Substitutions in a minibinder against ribosome-binding factor A

The target was ribosome-binding factor A from Spirochaetales.

Target sequence: MGEIRLKKVKSLLREEISSMISKKELKDPRIDPLSRISDISLSKDLKYAVVYISFFGAQAICDLTVEALNHSAGFIQGTLGRRLHLRAIPRLTFKSDRSIERGFEMNELLKGL

Starting binder sequence: SRRLSRRERLREFNRLALEFLERHLRRYGDDWDRIFRFSRRLYYYVMRGDVDGARRLIEDYFQ

Predicted starting complex, target first:
Amino acid sequence: MGEIRLKKVKSLLREEISSMISKKELKDPRIDPLSRISDISLSKDLKYAVVYISFFGAQAICDLTVEALNHSAGFIQGTLGRRLHLRAIPRLTFKSDRSIERGFEMNELLKGL
Amino acid sequence: SRRLSRRERLREFNRLALEFLERHLRRYGDDWDRIFRFSRRLYYYVMRGDVDGARRLIEDYFQ
Repeated sequence: MGEIRLKKVKSLLREEISSMISKKELKDPRIDPLSRISDISLSKDLKYAVVYISFFGAQAICDLTVEALNHSAGFIQGTLGRRLHLRAIPRLTFKSDRSIERGFEMNELLKGL
Repeated sequence: SRRLSRRERLREFNRLALEFLERHLRRYGDDWDRIFRFSRRLYYYVMRGDVDGARRLIEDYFQ
């Protein structure tokens, strides 16, 4: 029962945060709209979530997007509170998924080009 | 030019991208859409092993 609720909350967070990024709803222009959420780590008490971000690009530039997302974390949390029918929205921290950079193969990128 | 390993190409890509970012911000400011698009083009060249082509792409950008 608790596992099902955590899975539902992760899915709602992923969907809505991804939409905010891809549709440029966040004002900081350092946020690359092609950034993707690779994983969300959600605490059992639903107070905290870590959102892992991946991109196709230089690490230094990707780190700027992560910094901008963290600077916007309060705004994102507030927006989620207005849009999602949840009793509480977790405090958000964004991190770069460096293992995804290695695992998101060059071949995948080159196939798309 | 010498063929680079995957790890060496990623390292060179990050070095070139930092050089591009620093020059772009100093000369043109914060047109982030152009920065992101160019960084992806640069990544493509470096990952194909065409580091010299990537370097020329950066120089042409600043002409």

Nothing was measured in the laboratory; all structures and outcomes here are computed predictions.

The first design combined the binder substitutions N14->L, S39->L and R40->D. N14, on helix 1, had hydrogen-bonded to the backbone of target Q59. On helix 2, S39 had grazed target G57, A58 and I61, while R40 had formed a salt bridge with target D32 and rested against L34. Predicted binding deteriorated versus the running best, the starting sequence. No reliable binding arrangement emerged. An aspartate facing target D32 may have been repelled, and leucine could not make the asparagine's hydrogen bond, but these effects were not separated.

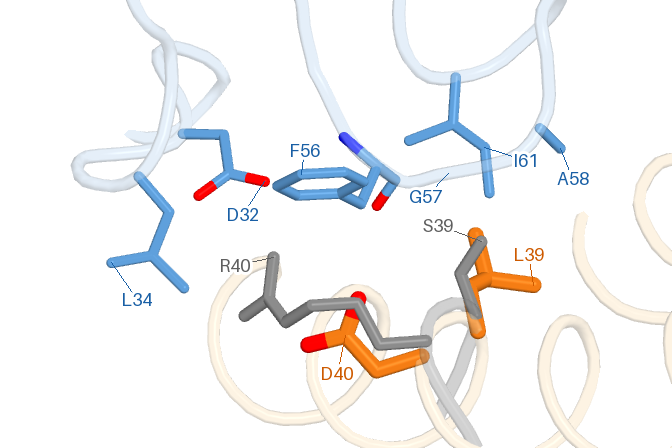
R40->D and S39->L overlaid on the earlier pose near target D32, L34 and I61, with old side chains gray, new ones orange and target residues blue. Throughout, dashed lines are the polar contacts of just the one model drawn; the discussion ignores those that don't recur across predictions.

The next design changed only binder N14, the partner of the target's Q59 backbone. Given N14->E, it was expected to roughly equal the running best in binding, and it was not kept. In a shifted pose, the glutamate hydrogen-bonded to the backbones of target Q59 and A60. It also lay near target E101, whose like charge may have offset any gain.

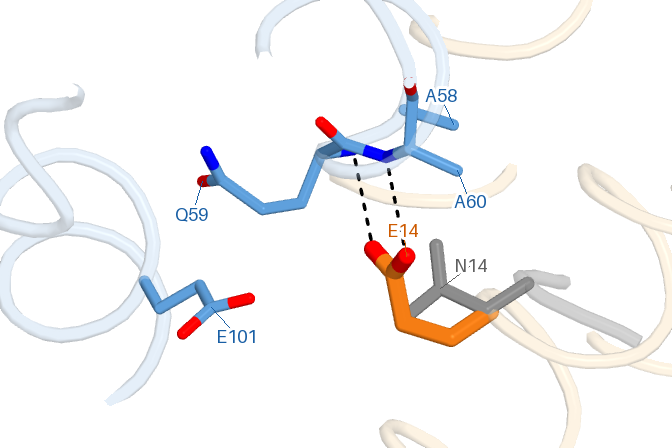
N14->E beside target Q59, A60 and E101.

R9->K, F13->M and F36->K came together. Binder R9 had lacked a steady contact, F13 had lain against target G57 and A58, and F36 had nestled among target R30, I31, D32 and I61. With these substitutions, recognition of the target was predicted to deteriorate. The binder could not be placed with confidence, perhaps because a charged lysine was a poor replacement for a ring packed against two isoleucines.

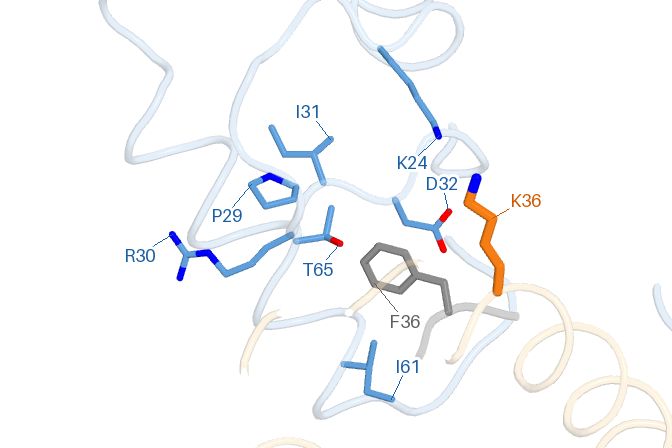
F36->K overlaid on the earlier pose among target R30, I31, D32 and I61.

W32->Q replaced a binder tryptophan that had covered target P29, R30 and L64. The predicted result was a loss of binding, with no dependable pose. The smaller, polar glutamine probably could not supply the broad nonpolar face that suits proline and leucine.

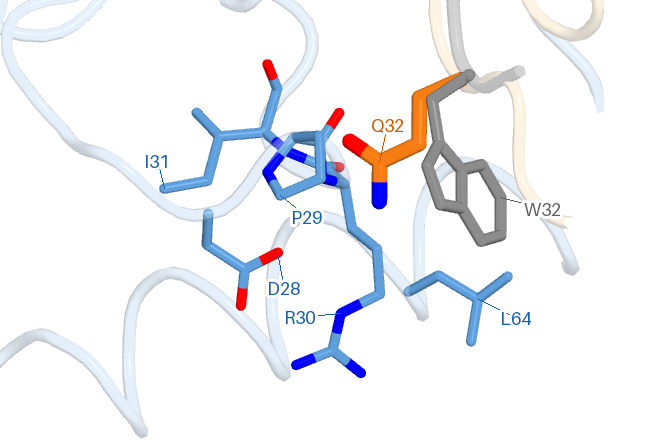
W32->Q overlaid on the earlier pose near target P29, R30 and L64.

F13->M was then made alone, removing the binder's ring from target G57 and A58. Computed binding improved, and this design became the running best. M13 had no steady contact, but the binder shifted, bringing its L21 onto target L64 and its I35 and S39 onto target I61, while its N14 lost the hydrogen bond. The bulky ring may have been preventing a closer fit elsewhere.

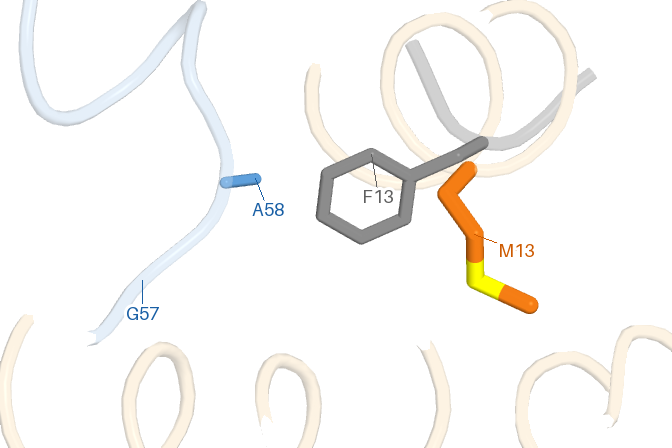
F13->M beside target G57 and A58.

In that running best, binder Y43 lay against target F56 and G57. Given Y43->K, the design was expected to bind less well. No convincing complex was found, suggesting that a flexible, charged side chain served worse than an aromatic ring beside the target's phenylalanine.

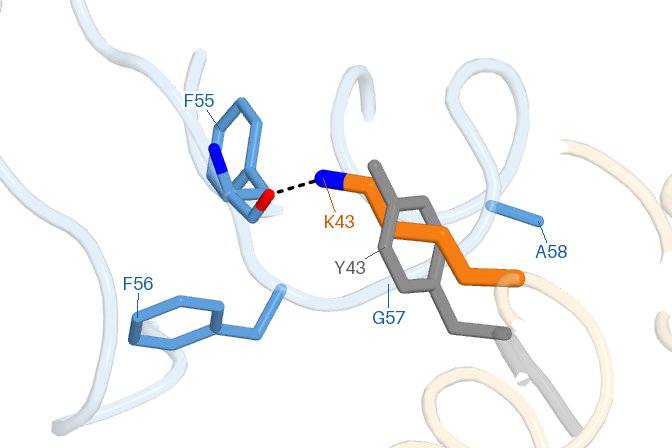
Y43->K near target F56 and G57.

N14->D, A17->G and Y44->F followed. Binder N14 by then only brushed target Q59 and A60, A17 lightly touched target A58 and I61, and Y44 had no steady partner. Recognition of the target was predicted to improve greatly, and all three substitutions joined M13 in the running best. D14 packed against target Q59, hydrogen-bonded to its backbone and formed a salt bridge with target R98. G17 and F44 gained no contacts, while binder M13 settled onto target G57 and A58, and binder L21 onto target I61. The aspartate was the likeliest contributor, its short side chain pairing with an arginine where glutamate had approached a like charge, but it was never tested alone.

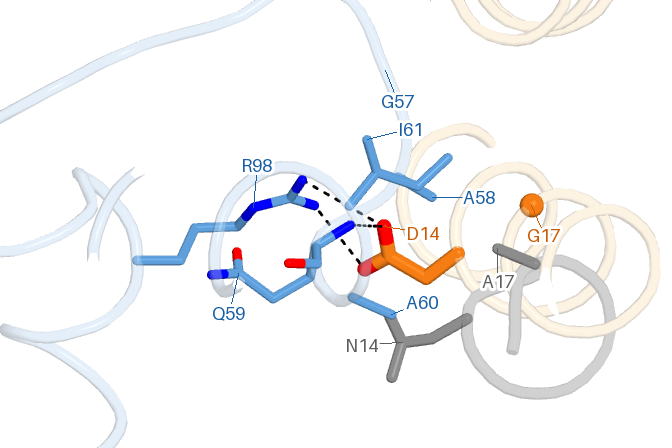
N14->D and A17->G near target A58, Q59, I61 and R98.

Y43->H put a different ring where the binder's tyrosine had met target F56 and G57. The modelled result was a large loss of binding. Histidine kept both contacts and added a hydrogen bond to the backbone of target G57. However, binder M13 lost its packing and binder D14 its backbone hydrogen bond. The smaller, more polar ring may have seated the binder in a way that cost more than it gained.

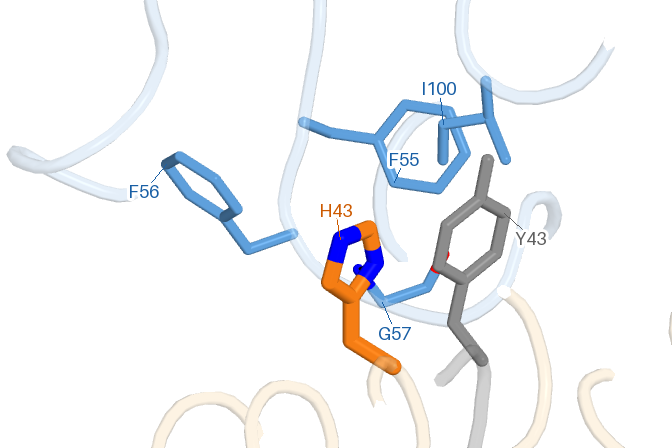
Y43->H near target F56 and G57, with the old binder overlaid on the new pose.

Another design carried M13->F, W32->R and F36->Y. Binder M13 had touched target G57 and A58, W32 had covered target P29, R30 and L64, and F36 had met target R30, I31, D32 and I61. Predicted binding deteriorated sharply versus the running best, and no reliable pose remained. An arginine near target R30 could have been repelled, although either of the other substitutions might also have done harm.

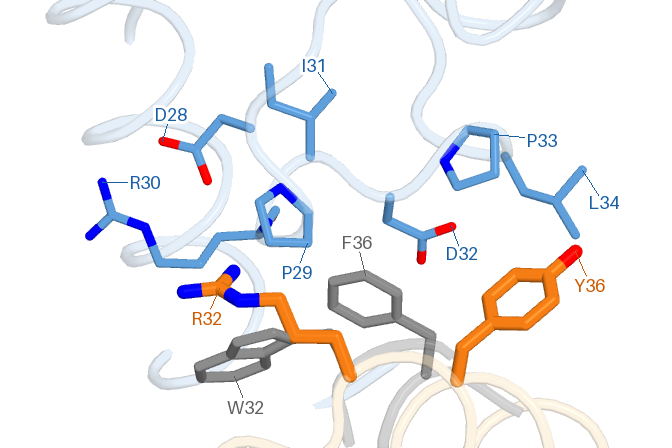
F36->Y and W32->R overlaid on the earlier pose near target P29, R30, I31 and D32.

Binder L18 had grazed target A58 and A60, while L21 and F36 shared target I61. Given L18->R, L21->V and F36->M, the design was expected to fall far short of the running best in binding. R18 found no steady partner and V21 still reached target I61. M36 kept the ring's contacts except target I31, and binder D14 lost its backbone hydrogen bond. Less complete nonpolar packing was a plausible cause, though no single substitution could be blamed.

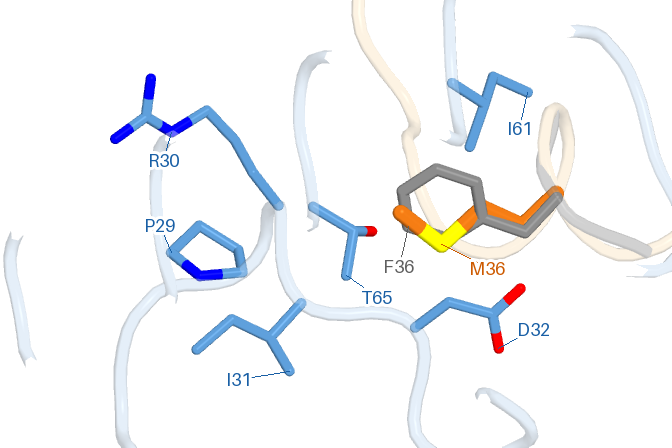
F36->M among target R30, I31, D32 and I61, with the old binder overlaid on the new pose.

L10->V, L21->E and F36->W altered binder residues that had rested, respectively, on target R98, on target I61, and between target I61 and the R30 to D32 loop. Recognition was predicted to deteriorate severely, and the binder's position became uncertain. A charge beside the isoleucine, an oversized ring or a shorter reach toward the arginine could each have contributed.

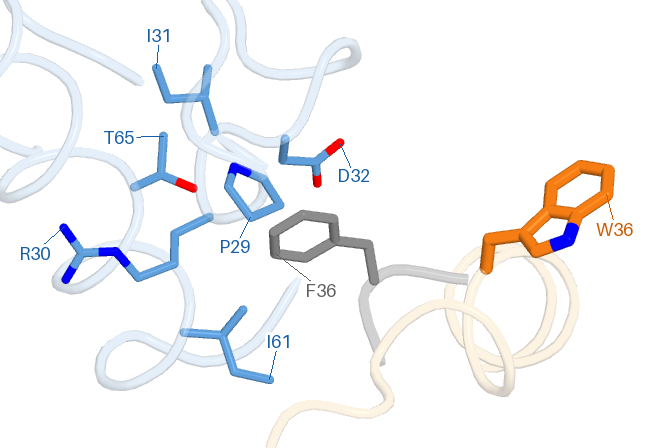
F36->W overlaid on the earlier pose among target R30, I31, D32 and I61.

F36->Y alone added just a hydroxyl to the binder ring lying among target R30, I31, D32 and I61. The computed result was a large loss of binding, without a trustworthy pose. The site apparently lacked either the room or a hydrogen-bonding partner for that hydroxyl.

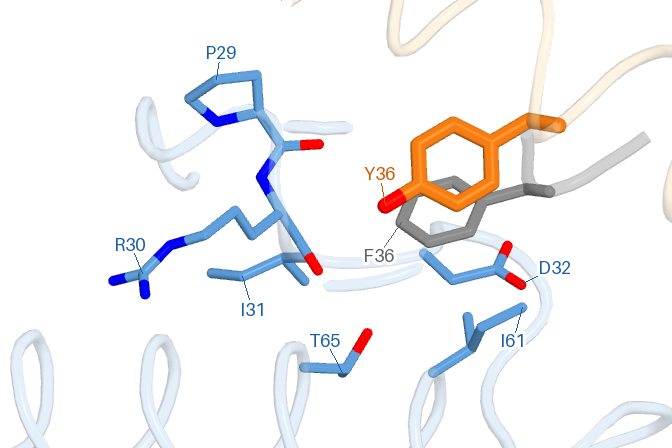
F36->Y overlaid on the earlier pose beside target I31, D32 and I61.

M13->V shortened the binder side chain lying on target G57 and A58. Predicted binding improved, and valine was carried forward in the running best. V13 packed only against target A58, and binder S39 regained a contact with target I61. As with the earlier step from phenylalanine to methionine, less bulk here seemed to let the rest of the binder approach the target.

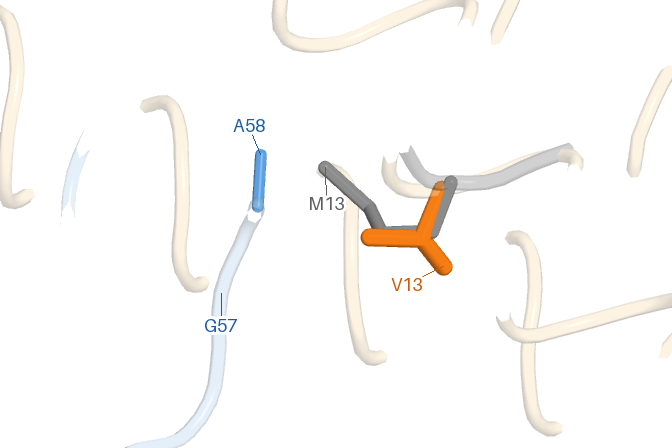
M13->V beside target G57 and A58, with the old binder overlaid on the new pose.

Binder Y43 still rested on target F56 and G57. Given Y43->M, the design was expected to fall short of the new running best in binding. Methionine retained both contacts and also reached target E105, so the contacts alone did not explain the loss. Taken with lysine and histidine, it suggested a preference for tyrosine's large aromatic ring.

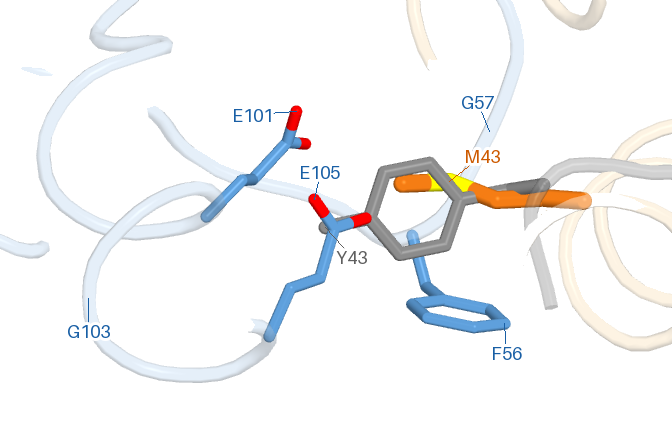
Y43->M near target F56, G57 and E105.

I35->V trimmed one carbon from a binder residue touching target I61. Recognition was predicted to continue essentially unaltered, and the running best kept its isoleucine. Valine made the same contact, so the extra carbon appeared dispensable.

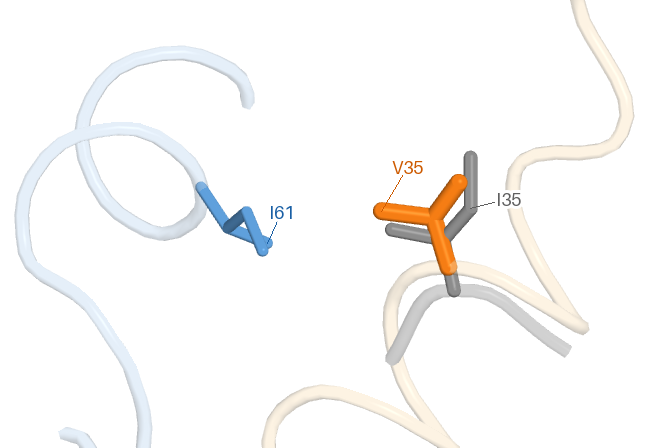
I35->V beside target I61.

F36->S removed the binder's ring from its seat among target R30, I31, D32 and I61. A large loss of binding was the predicted result. Serine made only glancing contact with target D32 and I61, and binder S39 no longer packed against that isoleucine. The small polar side chain probably left the site unfilled.

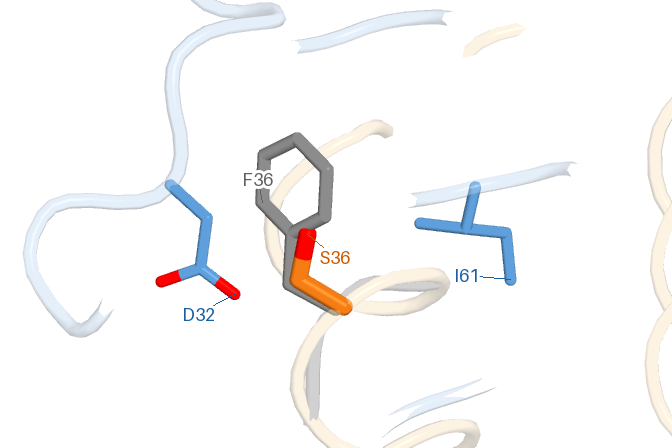
F36->S near target D32 and I61, with the old binder overlaid on the new pose.

V13->Q, D14->N and F44->I were made together. Binder V13 had touched target A58, D14 had engaged target Q59 and R98, and F44 had by this stage come to lie on target F56, M106 and L110. Modelled binding deteriorated greatly versus the running best, with no well-defined complex. The design added bulk at position 13, removed the salt bridge's negative charge and gave up an aromatic ring, any of which might have mattered.

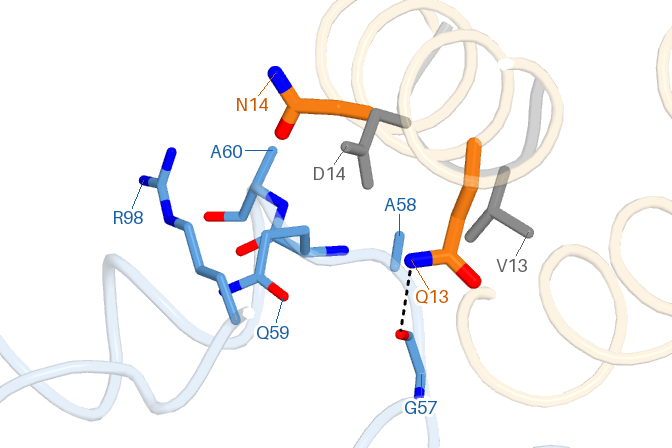
D14->N and V13->Q near target A58, Q59 and R98.

Binder L10 had leaned against target R98. Given L10->R, the design was expected to bind less well than the running best. The new arginine left that partner, hydrogen-bonding to the backbone of target G57 and packing against target E101. Like charge probably made it a poorer neighbor for target R98 than leucine had been.

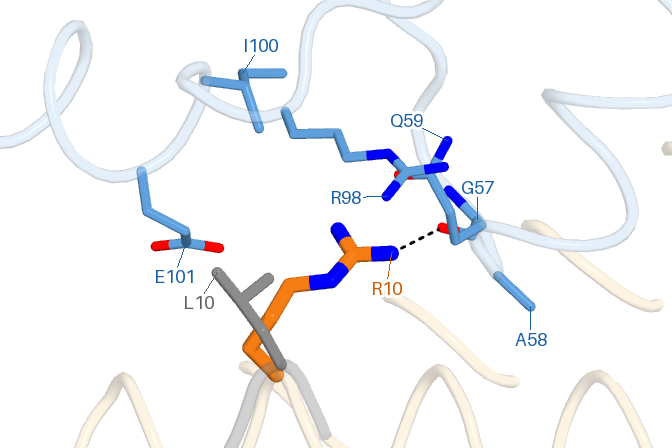
L10->R near target G57, R98 and E101.

R6->K, S39->H and M47->I were also combined. Binder R6 and M47 had no steady contacts, whereas S39 had hydrogen-bonded to the backbone of target A58 and touched target I61. Recognition was predicted to deteriorate steeply. K6 and I47 remained without partners. H39 kept the serine's interactions and also pressed on target G57 and A58, while binder L21 lost target L64. The larger histidine may have wedged the surfaces apart, though its effect was not isolated.

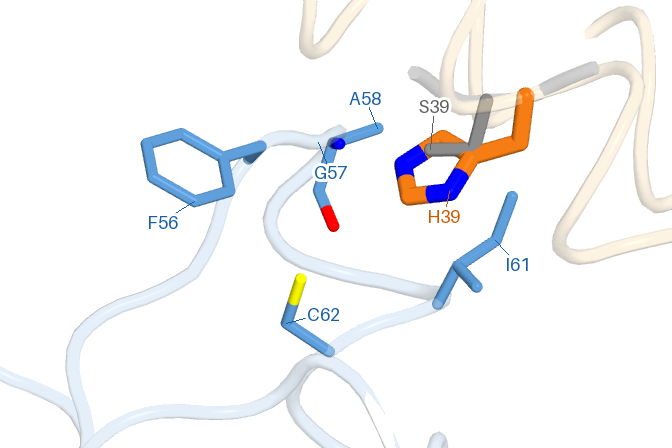
S39->H beside target G57, A58 and I61.

The best design overall carried F13->V, N14->D, A17->G and Y44->F. It was predicted to bind far better than the start, through a confidently modelled interface.

Final binder sequence: SRRLSRRERLREVDRLGLEFLERHLRRYGDDWDRIFRFSRRLYFYVMRGDVDGARRLIEDYFQ

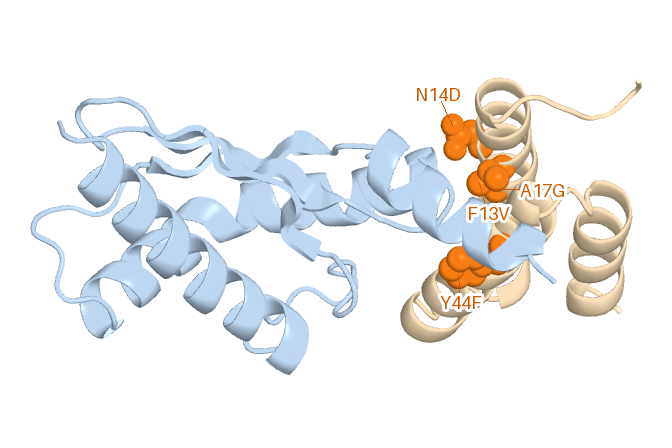
The whole final complex, with the target pale blue, the binder pale orange and side chains that differ from the start as orange spheres.

The predictions favored a binder whose second helix laid aromatic rings on the target's loops. Binder position 36 needed phenylalanine against target R30, I31, D32 and I61: tyrosine and serine were each very costly, and every combination that replaced it also lost ground. Tryptophan was preferred at position 32, over target P29, R30 and L64, and tyrosine at 43, over target F56 and G57. Around target I61, the favored binder had leucine at 21, isoleucine or valine at 35 and a small serine at 39. Its R40 paired with target D32 and its F44 met target F56, M106 and L110, although positions 21, 39, 40 and 44 were changed only in combinations.

On the binder's first helix, the predictions favored a compact valine at 13 beside target A58, leucine over arginine at 10 beside target R98, and probably aspartate at 14, linking target R98 and the Q59 backbone. They argued against charged or small polar replacements for the aromatic rings, extra bulk facing target G57 and A58, and like charges near target R98 or, less certainly, D32. An added hydrogen bond was not enough to improve predicted binding when existing packing was lost.